Nanobody substitutions against a Lar family protein

The target is a restriction alleviation protein of the Lar family, from Maricaulaceae, or possibly one domain of it.

Target sequence: MTIEEFKYMLPCPICGGQFQCGPHRYEGHTLDVYRVHVCGGCELGNHDGWGREHEAKLIALCERNGESIPERLPNGLLPFNPPRRRG

Starting nanobody, numbered sequentially along the chain: DVQLVESGGGLVQPGGSLRLSCAASGDVLRILFTGWYRQAPGKQRELVATIDSDGGTEYADSVKGRFTISRDNAKNTVYLQMNSLRPEDTAVYYCNADKLLLTGLLEEYWGQGTLVTVSS

Structure prediction before any mutation:
């Protein structure tokens, strides 16, 4: 007899991909300065910097949050999960 | 609404150990603990340890090998085991968590802090 795992599934706010958010496993990553939770696929595809197609969303999130736009990586892309300034 | 409550702080000798706990209560569905921070008098709050949603951990260089973060999702609790404590670890320790909203946005919560004093 097998007990089915109960899963809370949500769409990723950046790419729309589904990820599990509880009750026993939380997939994806919380992003500090951007203040959203993104799926594992977003990490895999963007860990060295956010692809340019996502840049407008990320800048809008910084603005909504009252945060400065993070310093770009040497490759010119916004960093995946930069820390917020503590003040 | 959610409340985070730290406990386990206190006065301890150098070389000693403490275990901090942070329990979430209230509407705890989709609470994602992010980690532990600390603030010494007159200094900025600094990161101590993080835990991500899949259990990956990172530590400040100053605490690596001495501190261990862990999480018990069933109890809505995150822990910080602190070993080999030093006077420079003296600070108020705060836990941090986010509630994941259905929109994908995060609602941030901080505990009230628990004081750790490491002194002879």
């Amino acid at each position: 007899m097998t007990i089915e795992e109960f899963k809370y599934m949500l769409p990723c706010p950046i790419c729309g991909g589904q990820f599990q958010c509880g009750p026993h496993r939380y997939e994806g990553h919380t992003l500090d300065v951007y203040r959203v939770h993104v799926c594992g696929g977003c990490e895999l595809g963007n860990h060295d910097g956010w692809g340019r197609e996502h840049e407008a969303k990320l800048i809008a999130l910084c603005e909504r949050n009252g945060e400065s736009i993070p310093e770009r990586l040497p490759n010119g892309l916004l960093p995946f999960n930069p820390p917020r300034r503590r003040g | 609404d959610v409340q985070l409550v730290e406990s386990g702080g206190g006065l301890v000798q150098p070389g000693g150990s403490l275990r901090l706990s942070c329990a979430a209560s209230g509407d705890v569905l989709r609470i994602l603990f992010t980690g532990w921070y600390r603030q010494a008098p007159g200094k900025q709050r600094e990161l101590v340890a993080t835990i991500d949603s899949d259990g990956g951990t990172e530590y400040a260089d100053s605490v690596k090998g001495r501190f261990t973060i862990s999480r018990d999702n069933a109890k809505n609790t995150v822990y910080l085991q602190m070993n080999s404590l030093r006077p420079e670890d003296t600070a108020v320790y705060y836990c941090n968590a986010d509630k994941l909203l259905l929109t994908g946005l995060l609602e941030e919560y901080w505990g009230q802090g628990t004081l750790v004093t490491v002194s002879s």

Nothing here is measured: all structures and effects come from computational prediction.

Problem: How does the starting nanobody, our first incumbent, respond to p.Asp54Pro + p.Leu106His, in CDR2 and CDR3?

Solution: Predicted affinity decreases sharply, and the incumbent stays. Binder Leu106 packs against target Thr30, Arg35 and Val36 and forms a backbone hydrogen bond with Arg35, while binder Asp54 only grazes target Tyr26. The mutant cannot be placed reliably. A polar histidine may suit the strand surface poorly, but proline could also distort CDR2.

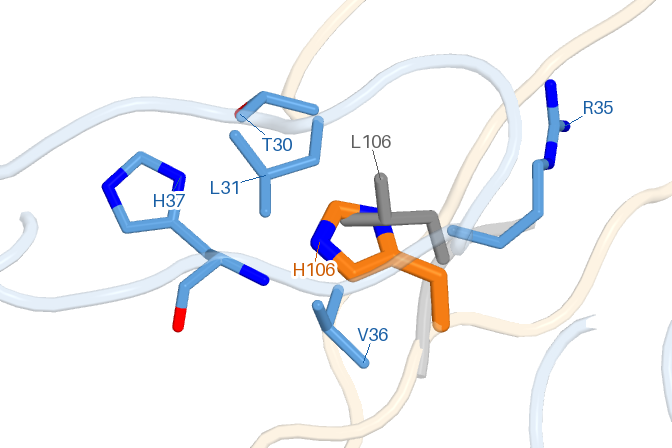
The p.Leu106His substitution, with the old side chain gray, the new one orange, and target residues including Thr30, Arg35 and Val36 blue. Here and below, any dashes link polar atoms that lie close in one sampled model; a bond that most other predictions lack is treated as absent in the text.

Problem: What does p.Leu100Tyr do in CDR3?

Solution: It gives a poorer predicted binder and is dropped. Leucine rests on a largely hydrophobic patch formed by target Leu10, Phe19, Cys21 and His37. With tyrosine, no dependable binding mode emerges, perhaps because a rigid ring fits this patch less well.

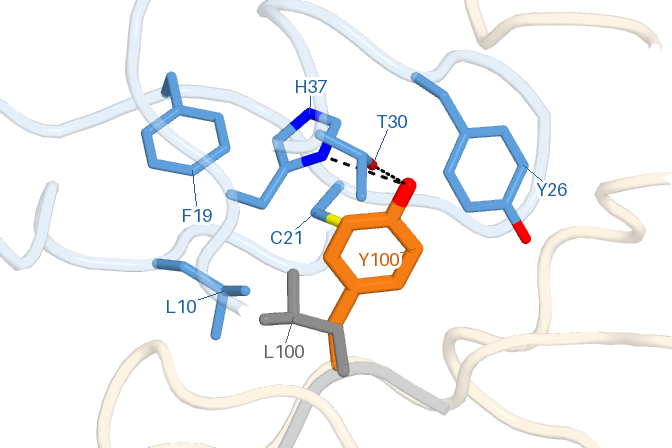
Binder p.Leu100Tyr beside target Leu10, Phe19, Cys21 and His37.

Problem: What follows from p.Leu29Ser + p.Ser53His, in CDR1 and CDR2?

Solution: The predicted effect is about neutral, so neither is kept. Shrinking binder Leu29 gives up its packing on target Tyr8. Like serine, His53 packs on target Tyr26 and hydrogen-bonds to the Gly28 backbone, but it lacks the bond to the Tyr26 backbone. Binder Leu102 gains packing on target Leu10, which may compensate.

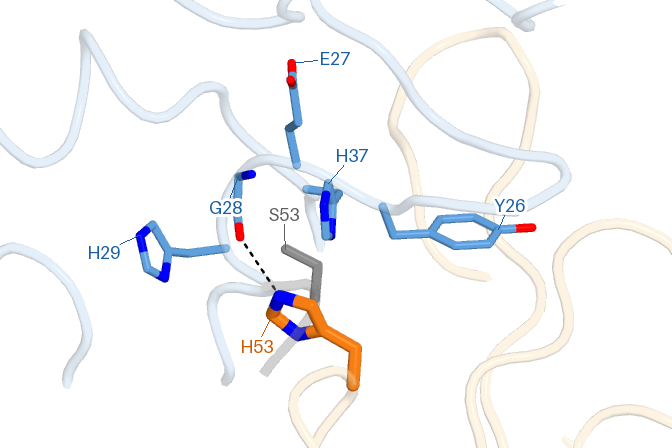
Binder p.Ser53His near target Tyr26 and Gly28.

Problem: How does p.Leu32Met in CDR1 fare?

Solution: The modelled interface deteriorates, and the incumbent stands. Leucine packs on target Tyr26 and His37, whereas methionine merely brushes Thr30. Binder Ser53 also loses its bond to target Gly28, and binder Leu105 its packing on target Arg64. A branched side chain seems to brace these rings better than a flexible one.

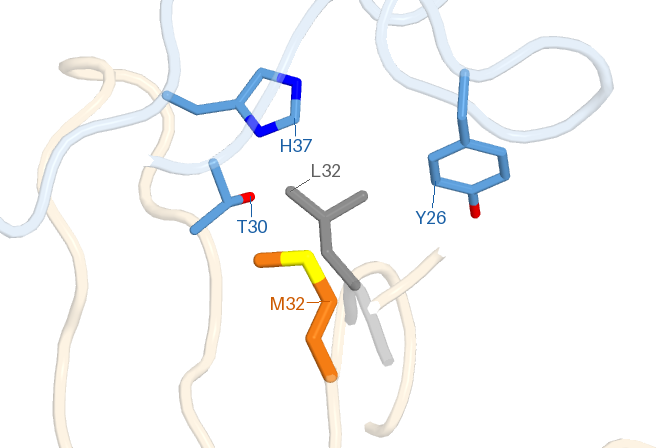
Binder p.Leu32Met with target Tyr26, Thr30 and His37.

Problem: What is the effect of p.Glu108Asp in CDR3?

Solution: This is a predicted loss, so glutamate stays. It forms a salt bridge with Arg84 in a target loop, while the mutant's placement is uncertain. Aspartate keeps the charge but is a carbon shorter, suggesting that reach matters too.

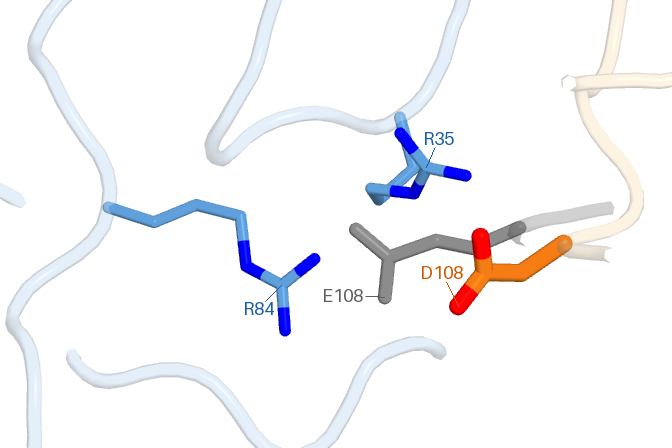
Binder p.Glu108Asp near target Arg35 and Arg84.

Problem: How does p.Leu32Phe + p.Leu106Lys compare with the incumbent?

Solution: It is a far poorer predicted binder and is discarded. The original leucines pack on target Tyr26 and His37 and on the Arg35 strand, respectively, and no trustworthy complex forms without them. Lysine could be repelled by Arg35, or phenylalanine could crowd the rings; the pair cannot tell us which.

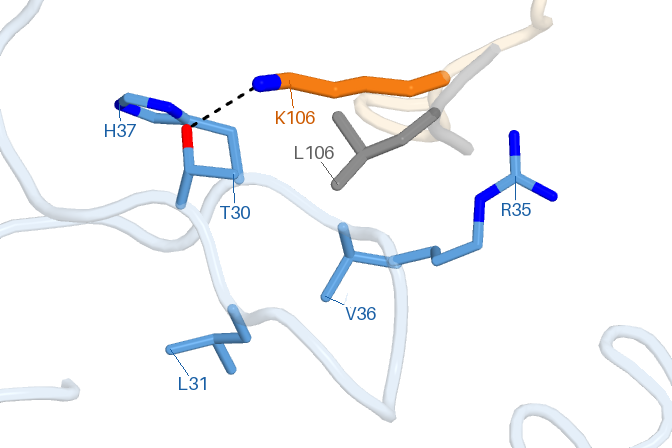
Binder p.Leu106Lys beside target Thr30, Arg35 and Val36.

Problem: What happens with p.Thr103Ile in CDR3?

Solution: Predicted affinity hardly moves, and the incumbent remains. Threonine only skims target Pro13, and isoleucine finds no lasting partner. Extra hydrophobic surface presumably earns little with nothing to bury it against.

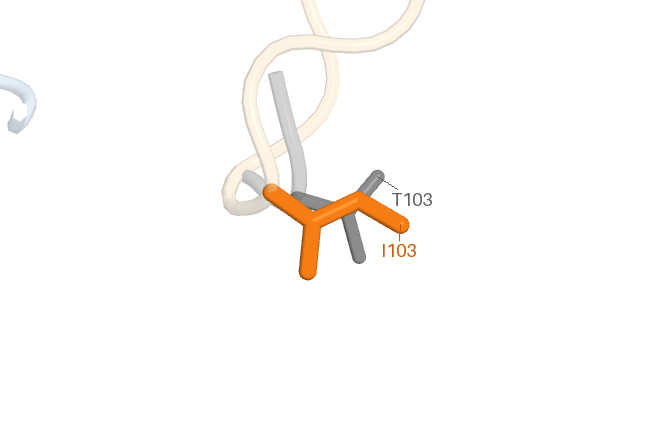
Binder p.Thr103Ile, with no target residue near enough to draw.

Problem: What does p.Leu106Asp + p.Glu108Gln do in CDR3?

Solution: The predicted effect is strongly negative, and both are rejected. Aspartate removes the hydrophobic side chain lying along target Thr30, Arg35 and Val36, and neutral glutamine cannot form a salt bridge with target Arg84. Either could explain why no convincing complex is modelled.

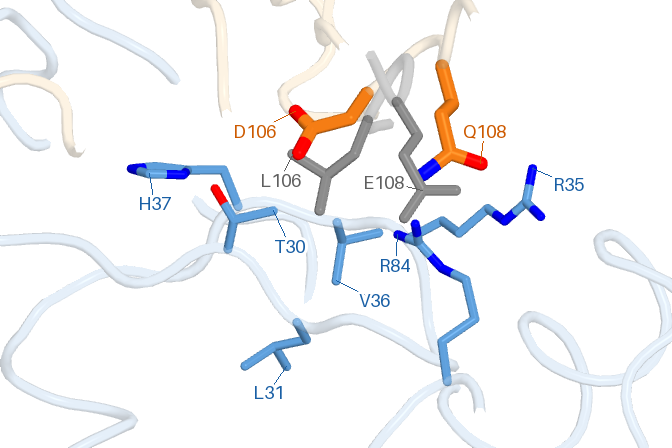
Binder p.Leu106Asp + p.Glu108Gln with target Thr30, Arg35, Val36 and Arg84.

Problem: How does p.Arg30Phe + p.Thr103Ser, in CDR1 and CDR3, perform?

Solution: There is no clear predicted gain or loss, and the incumbent holds. Arginine lightly touches target Leu10, Cys21 and Tyr26; phenylalanine packs on Tyr8, Leu10 and Cys21. Binder Ser103 has no stable contact. Meanwhile, binder Leu100 leaves target Cys21, binder Leu106 loses its packing on target Thr30 and its backbone bond to Arg35, and binder Asp54 nears the like-charged target Glu43. These changes may offset the new packing.

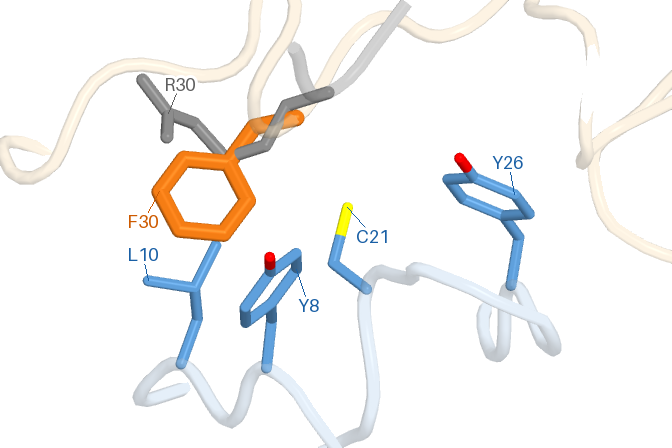
Binder p.Arg30Phe among target Tyr8, Leu10, Cys21 and Tyr26.

Problem: What does p.Leu106Tyr do by itself?

Solution: Predicted affinity decreases, so leucine is retained. Its fit against target Thr30, Arg35 and Val36 gives way to an unreliable arrangement. Tyrosine's bulk or its hydroxyl might be responsible.

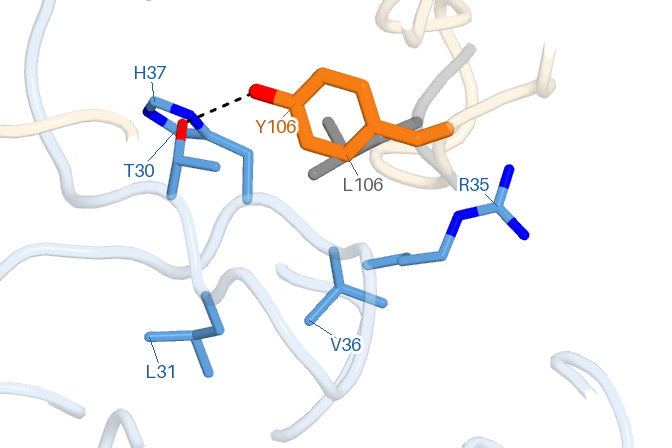
Binder p.Leu106Tyr beside target Thr30, Arg35 and Val36.

Problem: How does the binder respond to p.Leu100Trp?

Solution: The modelled interface deteriorates, and the mutant is set aside. Tryptophan keeps leucine's packing on target Cys21 and His37 and reaches Tyr26, but abandons Leu10 and Phe19. Taken with the tyrosine mutant, this suggests the patch prefers a compact aliphatic side chain.

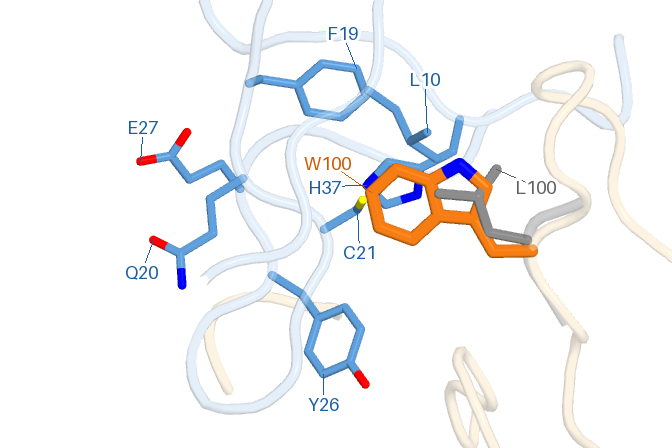
Binder p.Leu100Trp with target Leu10, Phe19, Cys21, Tyr26 and His37.

Problem: What is the outcome of p.Leu106Phe?

Solution: The predicted effect is negative, leaving the incumbent in place. Again, leucine's contacts with the target's Arg35 strand yield to an uncertain placement. Phenylalanine has no hydroxyl, so ring size or shape is the likelier difficulty for both aromatics.

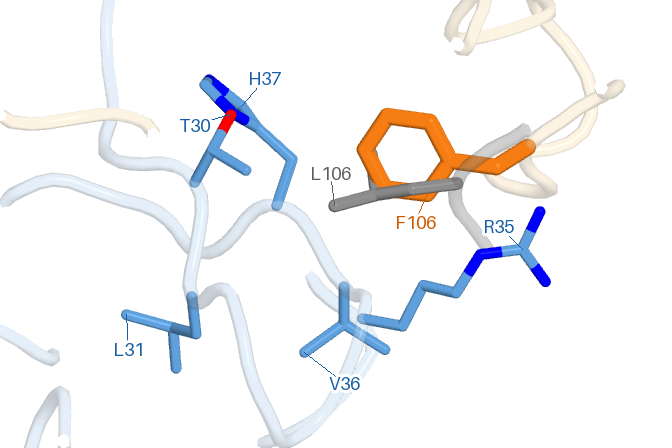
Binder p.Leu106Phe beside target Thr30, Arg35 and Val36.

Problem: What does p.Asp54Thr do in CDR2?

Solution: It yields a better predicted binder, which becomes the incumbent. Aspartate only grazes target Tyr26, and threonine makes no consistent contact. Binder Leu29 gains packing on target Phe6, while binder Leu100 and Leu105 lose target Cys21 and Arg64, respectively. Shedding a negative charge may help, but the contacts do not explain the gain.

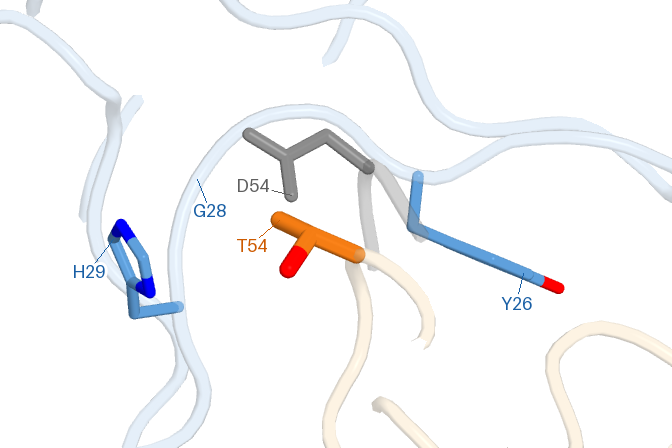
Binder p.Asp54Thr near target Tyr26, Gly28 and His29.

Problem: With Thr54 in place, how does p.Leu102Met + p.Glu108Thr in CDR3 fare?

Solution: The predicted loss is large, and neither is adopted. In the incumbent, Leu102 packs on target Leu10 and Glu108 pairs with target Arg84; the mutant has no reliable position. Short, neutral threonine cannot make that salt bridge, though methionine may share the blame.

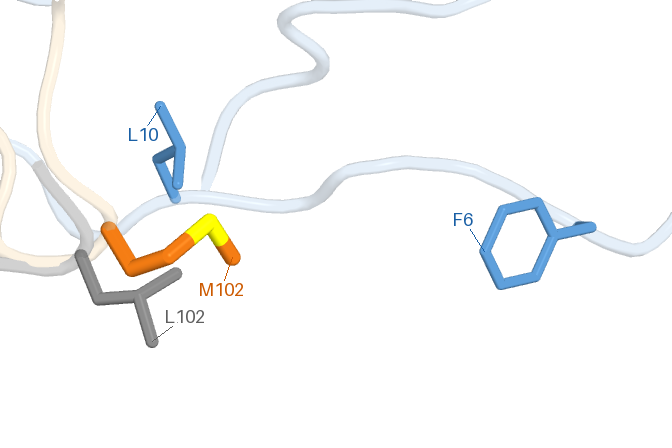
Binder p.Leu102Met near target Phe6 and Leu10.

Problem: What results from p.Ser53Asn + p.Asp98Glu, in CDR2 and CDR3?

Solution: The modelled interface deteriorates badly, so the incumbent stays. There, Ser53 just brushes target Tyr26, and Asp98 forms a salt bridge with target Arg35. The mutant cannot be docked with confidence. The longer glutamate may misalign the charge pair, but its effect is not separable from asparagine's.

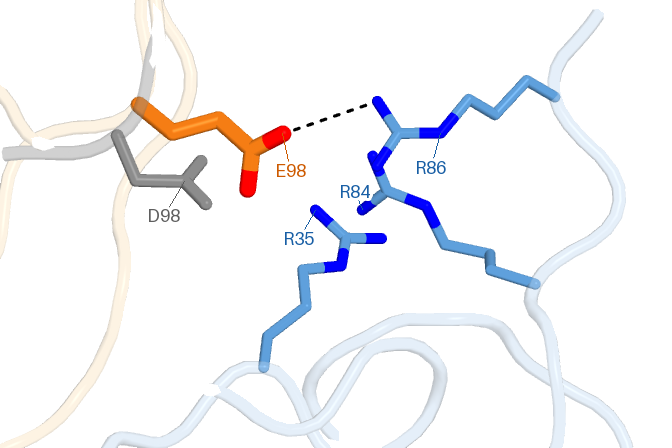
Binder p.Asp98Glu with target Arg35, Arg84 and Arg86.

Problem: What does p.Thr103Leu + p.Gly104Gln do in CDR3?

Solution: Predicted affinity increases, and both are carried forward. Leucine, like threonine, only skims target Pro13. Glutamine keeps glycine's backbone hydrogen bond with target His37, adds packing on Leu10, Pro13 and His37, and hydrogen-bonds to the Pro11 backbone. The binder shifts: its Leu100 and Leu105 regain target Cys21 and Arg64, while its Leu29 leaves target Phe6. Glutamine plausibly fills space that glycine leaves empty, although neither substitution is tested alone.

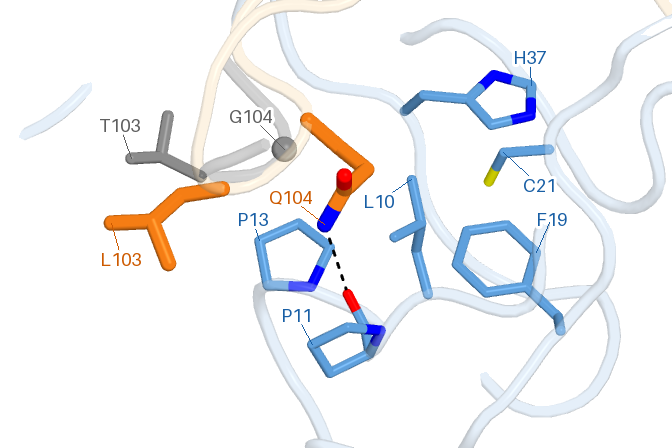
Binder p.Thr103Leu + p.Gly104Gln with target Leu10, Pro11, Pro13 and His37.

The best design overall carries p.Asp54Thr + p.Thr103Leu + p.Gly104Gln. It is a far better predicted binder than the start, with moderate confidence in its modelled interface.

Final sequence: DVQLVESGGGLVQPGGSLRLSCAASGDVLRILFTGWYRQAPGKQRELVATIDSTGGTEYADSVKGRFTISRDNAKNTVYLQMNSLRPEDTAVYYCNADKLLLLQLLEEYWGQGTLVTVSS

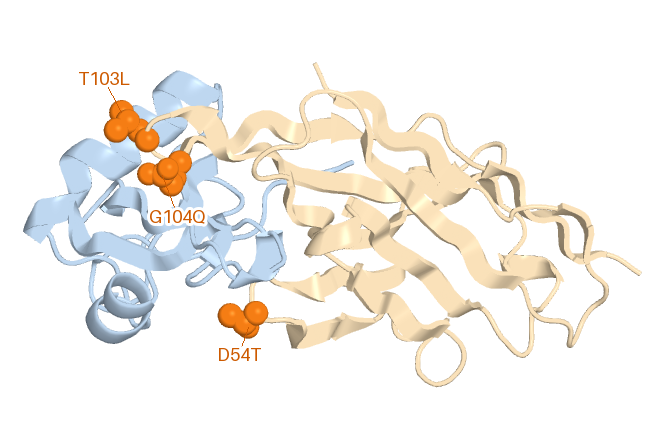
The final complex, with the target pale blue, the binder pale orange and the substituted side chains as orange spheres.

Against this target, the predictions favor a CDR3 that hydrogen-bonds, backbone to backbone, with the strand carrying Arg35 and His37. They favor leucine at binder position 106 along that strand, at 100 near target Cys21 and His37, and at 32 against target Tyr26. Avoid aromatic rings at 100 and 106 and methionine at 32; polar or charged residues at 106 also fare poorly, though only tested in pairs.

The target's arginines appear to want acids of the right length: binder Asp98 for Arg35, and binder Glu108 for Arg84 and, in the final model, Arg86, which binder framework Tyr37 also contacts. Avoid shortening or neutralizing Glu108. Finally, the predictions favor threonine over aspartate at binder position 54 and, alongside Leu103, a glutamine at 104 that combines packing with a hydrogen bond to the target backbone. Position 103 itself makes little contact and seems tolerant.